Client: My target is immunity protein 51 of a polymorphic toxin system from Mycobacteriaceae, possibly just one domain of it.

Target sequence: MDPFFLDDEDPASVALLLSTGDLTVDAAVEAHGHTPNGDFWTGVAEYLISNYRPDLSDVFEFDPEAGTFAAYGNRDQLLALADLMRPAVTDSDAIGALISTATAAGHEFDD

Starting antibody Fv: VH: EVQLQQSGAELVKPGASVKLSCTASGFDITEDSIHWVKQRPEQGLEWIGRILPAVGITKYDPKFQGKATITADTSSNTAYLQLSSLTSEDTAVYYCARDLYFFYWGQGTTLTVSS VL: DIVLTQSQKFMSTSVGDRVSVTCKASQNLEDYFAWYQQKPGQSPKALIYSASTRASGVPDRFTGSGSGTDFTLTISNVQSEDLAEYFCQQALTLLRTFGGGTKLEIK

Co-folded model of the target and the binder:
């Protein structure tokens, strides 16, 4: 799951979590004009879903905080979301390219 | 080897507060959840609450809201249980435990509240 | 709260026997259920999780069975070191609740 954490200790409320603000990609996010907080990573999730996994549209509830990305939903779908996001969360070139492409497409990050 | 080492026995007066510790070795506490459980002979085992140290999120049994505060210090690999406004009802053994099904337990800390 | 009832507080047996500890839940747990062993002076130890799966290092003589509301821990070929209190636990909700315990004595 690294760097994500899956909280499955309540079967009725499974969550995919990411602690923000201390990731190696933070410098790249800041260099592209964004704050690497929970709202930013929610925007990344929404962009990736709409463009690569539209089957995951509207299956999650997002509840970001300044220091935390949080998505609630089905366990298998949350694992798929983690896989979808992992390159952006772990690779500075990947997140930089994503921001440039998403911005050019008119996507707005709520960071 | 995975271990949870708890702080030593406490003898405290009613009305005081106490902070019990649970230090992990063999794993990083950000990898999992840390739970706290109270045990009294007549009341059995009672779940107090848990923390997800990776993100700092806590949940409590409503019976312990306002009584218990669970925190973690990831730099020292330690979770804490603070109990406030102590009464004789708080006299118990307190355990920390790790994981969904509590596969690892600390050795327990005996708290005695006595005037 | 989900109530777990262990109707037998004390049970007595002999080495080599088979004993069954029962636990009844106030609602359907599916298999979100576990058994713990607590030997005198020790902390609890997980025996069974997901109703029937043995935890690592637990001998084959410990068997969990049941689902829904009725669960059983069976100890076959009881050994003297099985002297302990046995607790059931539900894991359907984050607020974990436990049975009142069954103390097993070995004659």

Where does the antibody sit?

Consultant: On strands carrying the target's Phe5, Asp7, Leu17 and Ser19, and on an acidic loop that includes Glu9, Asp10 and Pro11. Numbering runs sequentially along each chain, not by an antibody scheme. Every structure and outcome here comes from computation, not from measurement. Each step is compared with the template, meaning the best design so far.

Client: What happens with heavy Ser33 to Glu?

Consultant: The predicted effect is strongly negative. Ser33, in CDR-H1, hydrogen bonds to the target's Glu9, whereas the variant cannot be placed reliably on the target. The substitution probably sets a negative charge against Glu9 and crowds it as well.

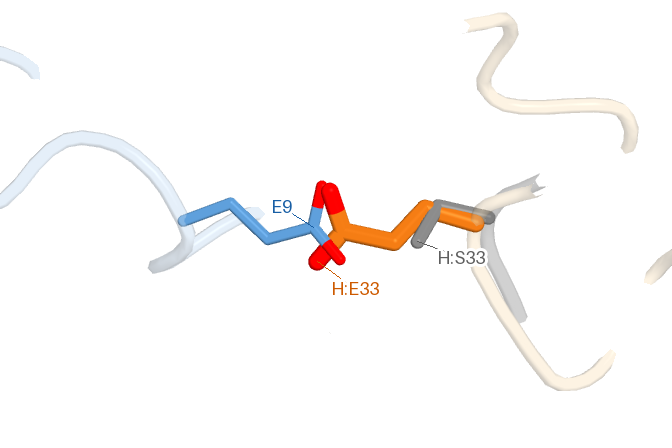
Heavy Ser33 to Glu near target Glu9, overlaid on the template's pose, with the old side chain gray, the new one orange and target residues blue. Throughout, dashed lines are the polar contacts of just the one model drawn; the description keeps to bonds found in a majority of the models.

Client: And heavy Leu52 to Tyr?

Consultant: Predicted binding is much weaker. Leu52, in CDR-H2, rests against the target's Phe5 and Asp7. With tyrosine the binding geometry becomes uncertain, perhaps because a large, rigid ring does not fit the space leucine fills.

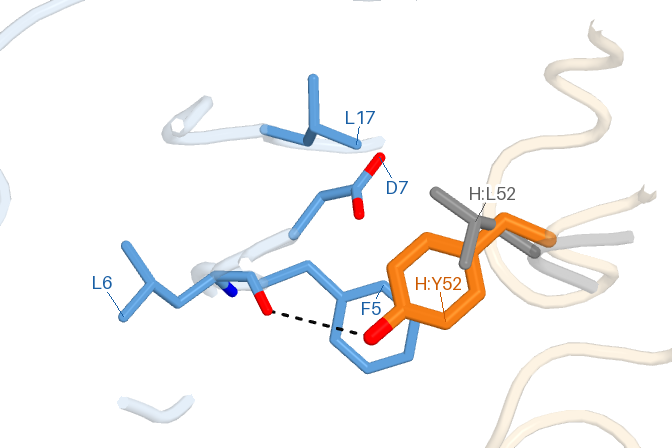
Heavy Leu52 to Tyr, with target Phe5, Leu6, Asp7 and Leu17.

Client: How about heavy Glu31 to Ile?

Consultant: It is predicted to be tolerated, with no real gain. Both side chains only graze the target's Phe5, so this CDR-H1 position seems too peripheral for the change to matter. The template keeps Glu31.

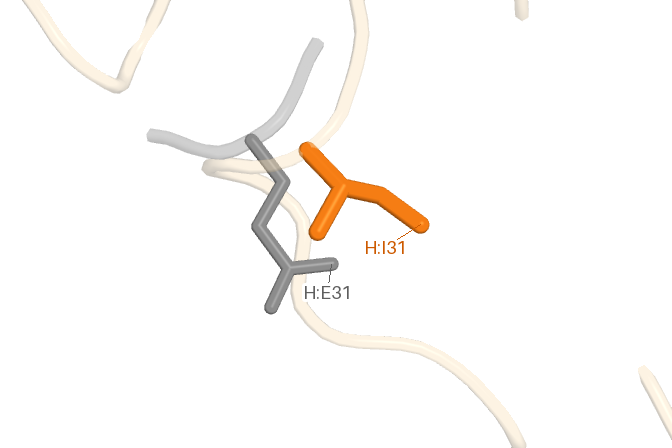
Heavy Glu31 to Ile, with no target residue near enough to draw.

Client: What about heavy Ser33 to Asp?

Consultant: Predicted affinity falls sharply. The serine's hydrogen bond to target Glu9 gives way to a complex with no dependable arrangement. Aspartate is shorter than glutamate yet fares similarly, which points to their shared negative charge.

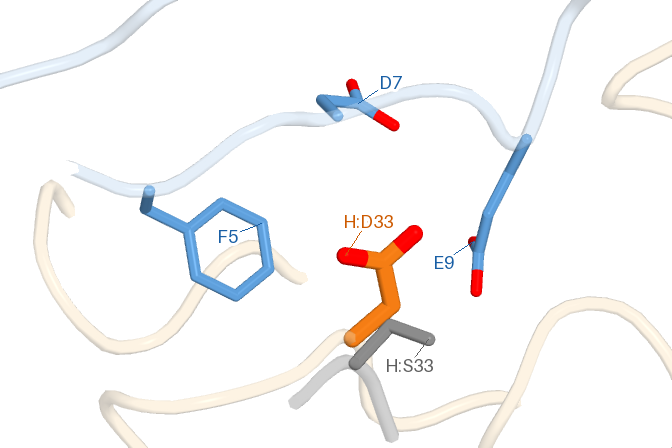
Heavy Ser33 to Asp, overlaid on the template's pose, with target Phe5, Asp7 and Glu9.

Client: On the light chain, what does Leu94 to Lys do?

Consultant: It is predicted to be damaging. Leu94, in CDR-L3, lies against the target's Glu9 and Asp10. A positive charge might seem suited to those acids, but the prediction settles on no clear complex. Leucine's branched, nonpolar shape may matter more here than charge.

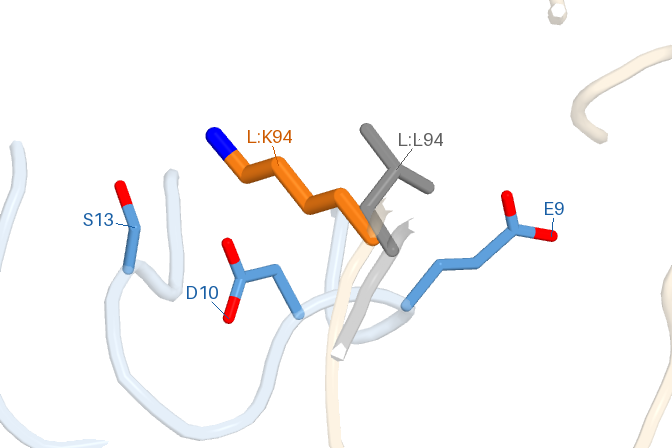
Light Leu94 to Lys, overlaid on the template's pose, with target Glu9, Asp10 and Ser13.

Client: And heavy Arg50 to Tyr?

Consultant: Predicted binding is weaker. Arg50, in CDR-H2, forms salt bridges with the target's Asp7 and Glu9. Neutral tyrosine cannot offset those charges, which probably explains why the variant's position on the target is uncertain.

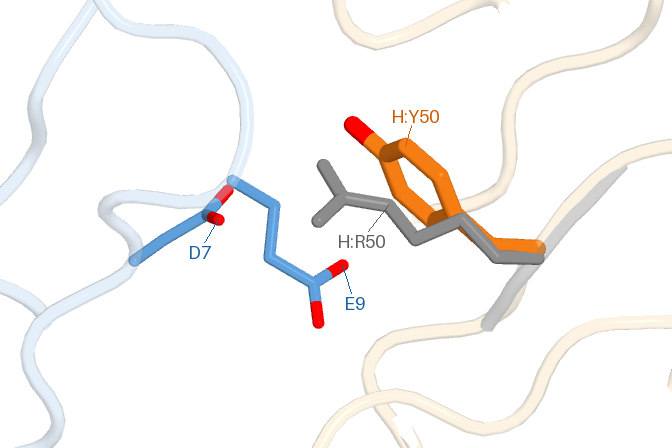
Heavy Arg50 to Tyr, overlaid on the template's pose, with target Asp7 and Glu9.

Client: What comes of light Leu94 to Tyr?

Consultant: A large drop in predicted affinity. Leucine fits against target Glu9 and Asp10, while tyrosine yields no trustworthy placement. Its flat ring and hydroxyl may be hard to accommodate beside that loop.

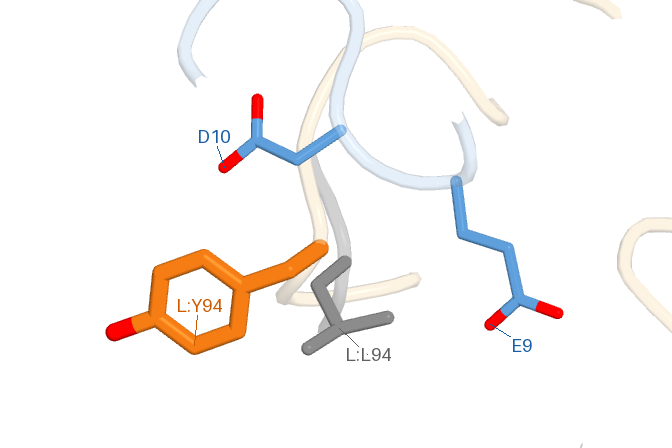
Light Leu94 to Tyr, with target Glu9 and Asp10.

Client: How does heavy Ala54 to Gln fare?

Consultant: The predicted effect is positive. Ala54, in CDR-H2, only brushes the target's Ser19, whereas glutamine reaches Phe5 and lies against it. The longer side chain probably covers surface that alanine leaves open. Gln54 joins the template.

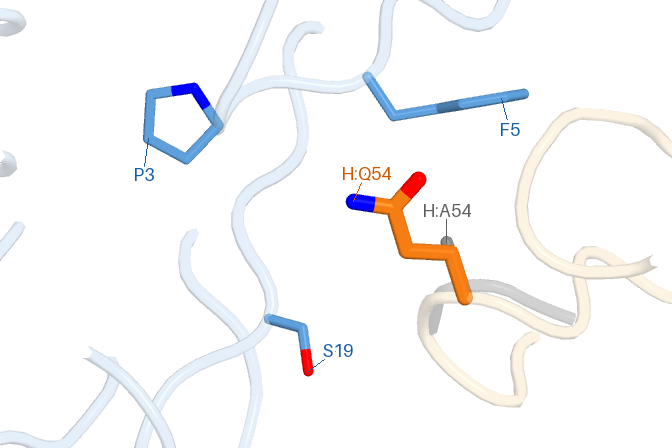
Heavy Ala54 to Gln, with target Pro3, Phe5 and Ser19.

Client: What about light Leu94 to Pro?

Consultant: That is predicted to be severely damaging. In the current template Leu94 leans on target Asp10, and with proline the docking becomes unreliable. Proline has less reach and constrains the backbone, so it may reshape CDR-L3.

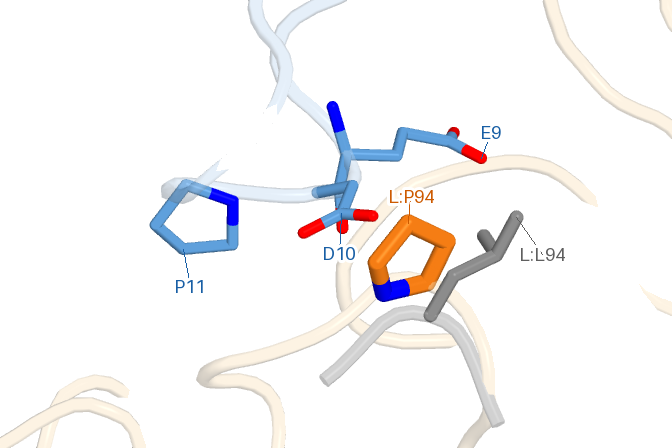
Light Leu94 to Pro, overlaid on the template's pose, with target Glu9, Asp10 and Pro11.

Client: And heavy Leu100 to Lys?

Consultant: Predicted affinity rises. Leu100, in CDR-H3, lies against the target's Glu9 and hydrogen bonds to it through its own backbone. Lysine loses that bond, but stays against Glu9 and adds a salt bridge to target Asp8. Heavy Asp32 now sits near Glu9, an unfavorable pairing of like charges that the new bridge apparently outweighs. Lys100 is carried forward.

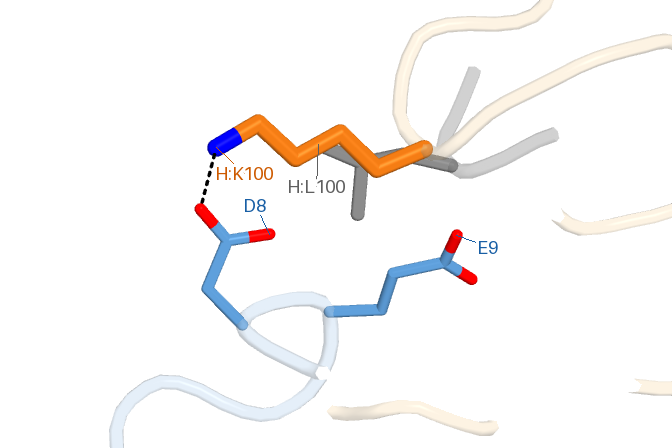
Heavy Leu100 to Lys, with target Asp8 and Glu9.

Client: What does light Leu94 to Phe give?

Consultant: Weaker predicted binding. Leucine's close contact with target Asp10 becomes a glancing touch on Glu9 and Asp10. Heavy Asp32 is no longer close to Glu9, but that relief is not enough. Hydrophobic character alone does not seem to replace leucine's shape.

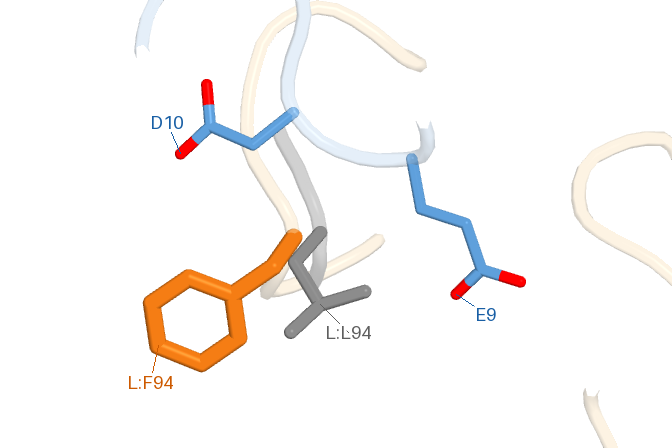
Light Leu94 to Phe, with target Glu9 and Asp10.

Client: How about heavy Ser33 to Gly?

Consultant: The predicted effect is neutral. Serine's hydrogen bond to target Glu9 is replaced by one from the glycine backbone. The hydroxyl therefore looks dispensable, provided the residue is small and uncharged. The template retains Ser33.

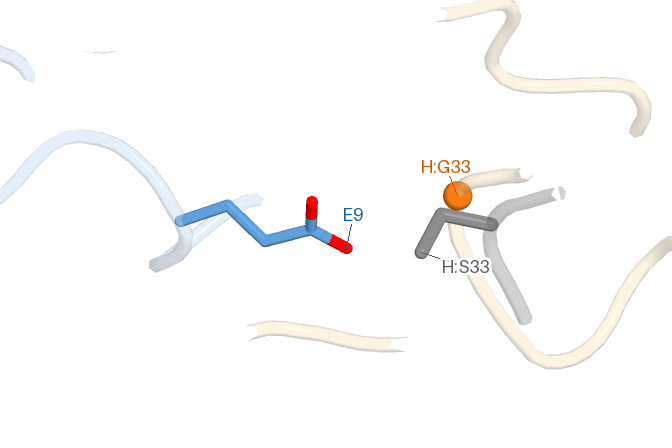
Heavy Ser33 to Gly, with target Glu9.

Client: And light Arg96 to His?

Consultant: Predicted affinity falls. Arg96, in CDR-L3, hydrogen bonds to the backbone of target Glu9, while histidine makes no lasting contact with the target. Heavy Lys100 also loses its salt bridge to Asp8, and heavy Asp99 ends up near Glu9, acid facing acid. Arginine may help hold the whole acidic loop in position.

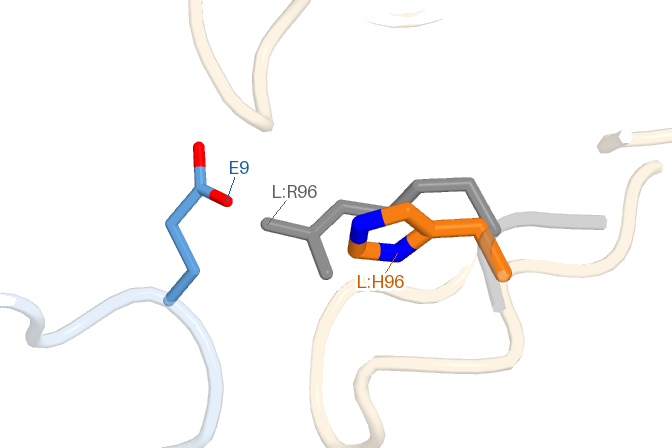
Light Arg96 to His, with target Glu9.

Client: What happens with light Arg96 to Gln?

Consultant: The predicted effect is negative. Glutamine can donate hydrogen bonds, yet forms no stable contact in place of arginine's. Heavy Asp99 again nears target Glu9, and heavy Lys100 trades its Asp8 bridge for a hydrogen bond to the Glu9 backbone. Both substitutions suggest that arginine's reach and charge matter.

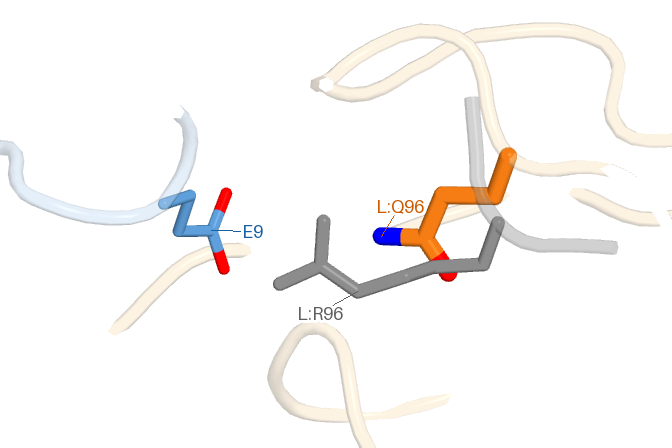
Light Arg96 to Gln, with target Glu9.

Client: And light Leu94 to Ala?

Consultant: Predicted binding weakens. Alanine only skims target Glu9 and Asp10, and is probably too short to reproduce leucine's fit against Asp10. Elsewhere, heavy Val55 gains contact with target Leu18, without making up the loss.

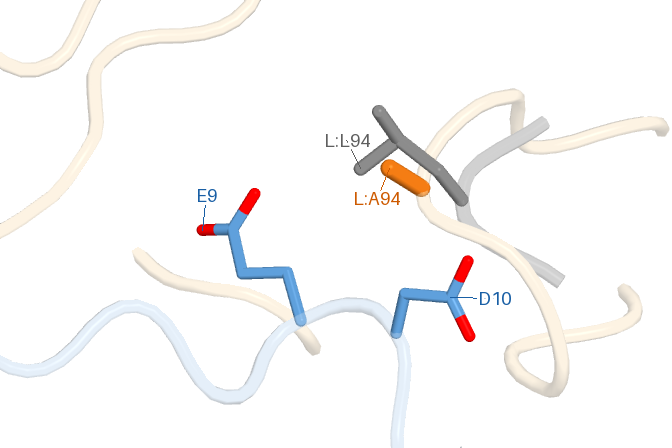
Light Leu94 to Ala, with target Glu9 and Asp10.

Client: What about heavy Lys100 to His?

Consultant: It is predicted to be highly damaging. Histidine lies against target Glu9 and makes a backbone hydrogen bond to it, as leucine does, but the salt bridge to Asp8 is gone. Being shorter and mostly uncharged, it is probably a poor partner for that acid, though the contacts alone may not explain so large a drop.

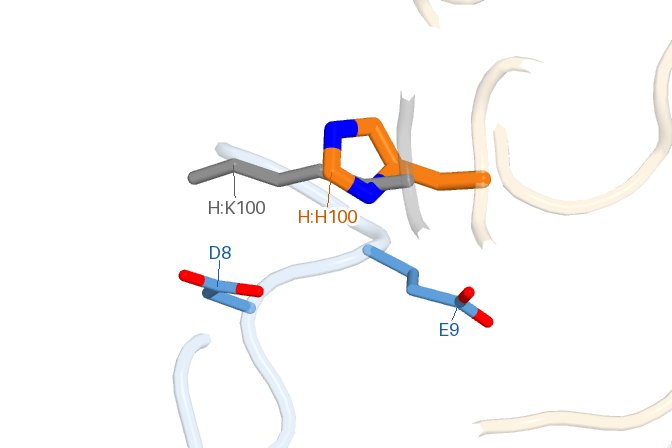
Heavy Lys100 to His, with target Asp8 and Glu9.

Client: How does heavy Val55 to Phe turn out?

Consultant: It is predicted to be advantageous. Val55, in CDR-H2, touches the target's Leu17 and Ser19. Phenylalanine keeps those contacts and extends to Phe5, Leu18 and Thr68. Heavy Gln54 gives up its contact with Phe5, but the ring's broader coverage of these largely hydrophobic strands seems to outweigh that. Phe55 enters the template.

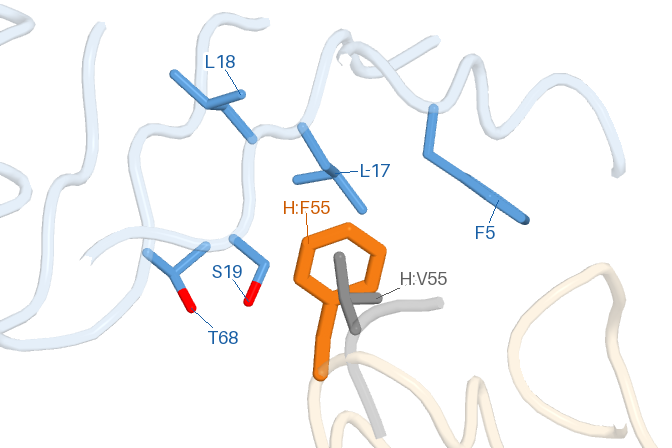
Heavy Val55 to Phe, with target Phe5, Leu17, Leu18, Ser19 and Thr68.

Client: And light Ala91 to Ser?

Consultant: Predicted affinity is essentially unchanged. Either residue at this CDR-L3 position has only marginal contact with the target's Pro11, and the added hydroxyl finds no evident partner there. Ala91 stays.

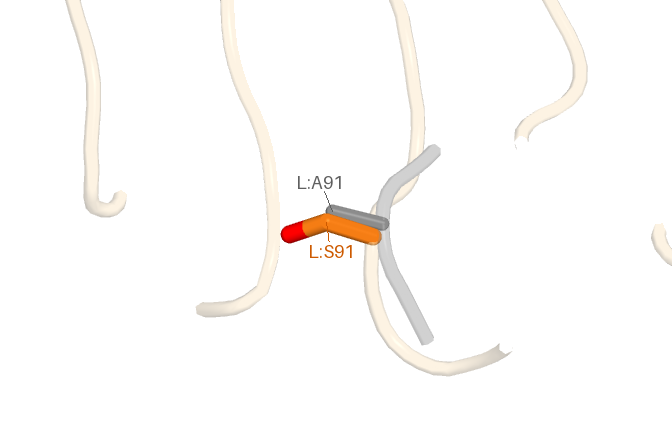
Light Ala91 to Ser, with no target residue near enough to draw.

Client: Which design is best overall?

Consultant: The one carrying heavy Ala54 to Gln, Leu100 to Lys and Val55 to Phe, with the light chain unchanged. Its predicted binding is much stronger than the starting design's, and its interface is modelled with confidence.

Final sequence: VH: EVQLQQSGAELVKPGASVKLSCTASGFDITEDSIHWVKQRPEQGLEWIGRILPQFGITKYDPKFQGKATITADTSSNTAYLQLSSLTSEDTAVYYCARDKYFFYWGQGTTLTVSS VL: DIVLTQSQKFMSTSVGDRVSVTCKASQNLEDYFAWYQQKPGQSPKALIYSASTRASGVPDRFTGSGSGTDFTLTISNVQSEDLAEYFCQQALTLLRTFGGGTKLEIK

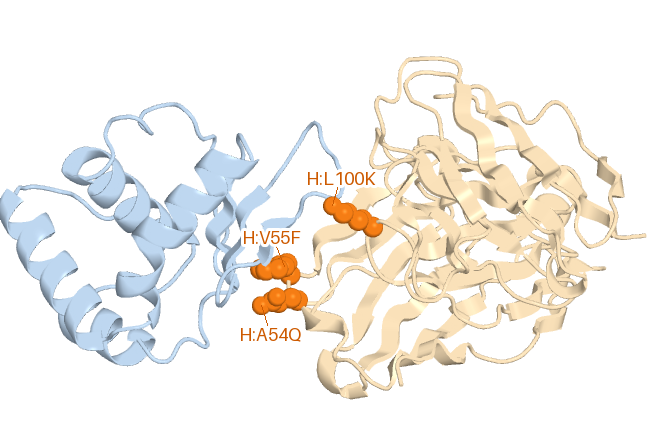
The whole final complex, with the target pale blue, the binder pale orange and side chains that differ from the start as orange spheres.

Client: So what does this target want from a binder?

Consultant: The predictions favor positive charges and hydrogen bond donors around its acids, especially Glu9. Heavy Arg50 pairs with Asp7 and Glu9, heavy Lys100 pairs with Asp8, and light Arg96 holds the Glu9 backbone. Heavy His35 and a small, uncharged residue at heavy 33 also hydrogen bond to Glu9.

On the strands, they favor side chains that cover the surface: an aromatic ring at heavy 55, leucine at heavy 52 against Phe5 and Asp7, and glutamine at heavy 54, which ends up against Ser19. Beside Glu9 and Asp10, light 94 prefers leucine to every alternative tried, including lysine. Heavy Ile57 against Leu17 and light Tyr32 against Pro11 complete the interface, although their importance, like that of heavy His35, is untested.

They argue against acids at heavy 33, tyrosine at heavy 52, and giving up the positive charges at heavy 50, heavy 100 or light 96. The substitutions tried at the fringe, heavy 31 and light 91, make little predicted difference.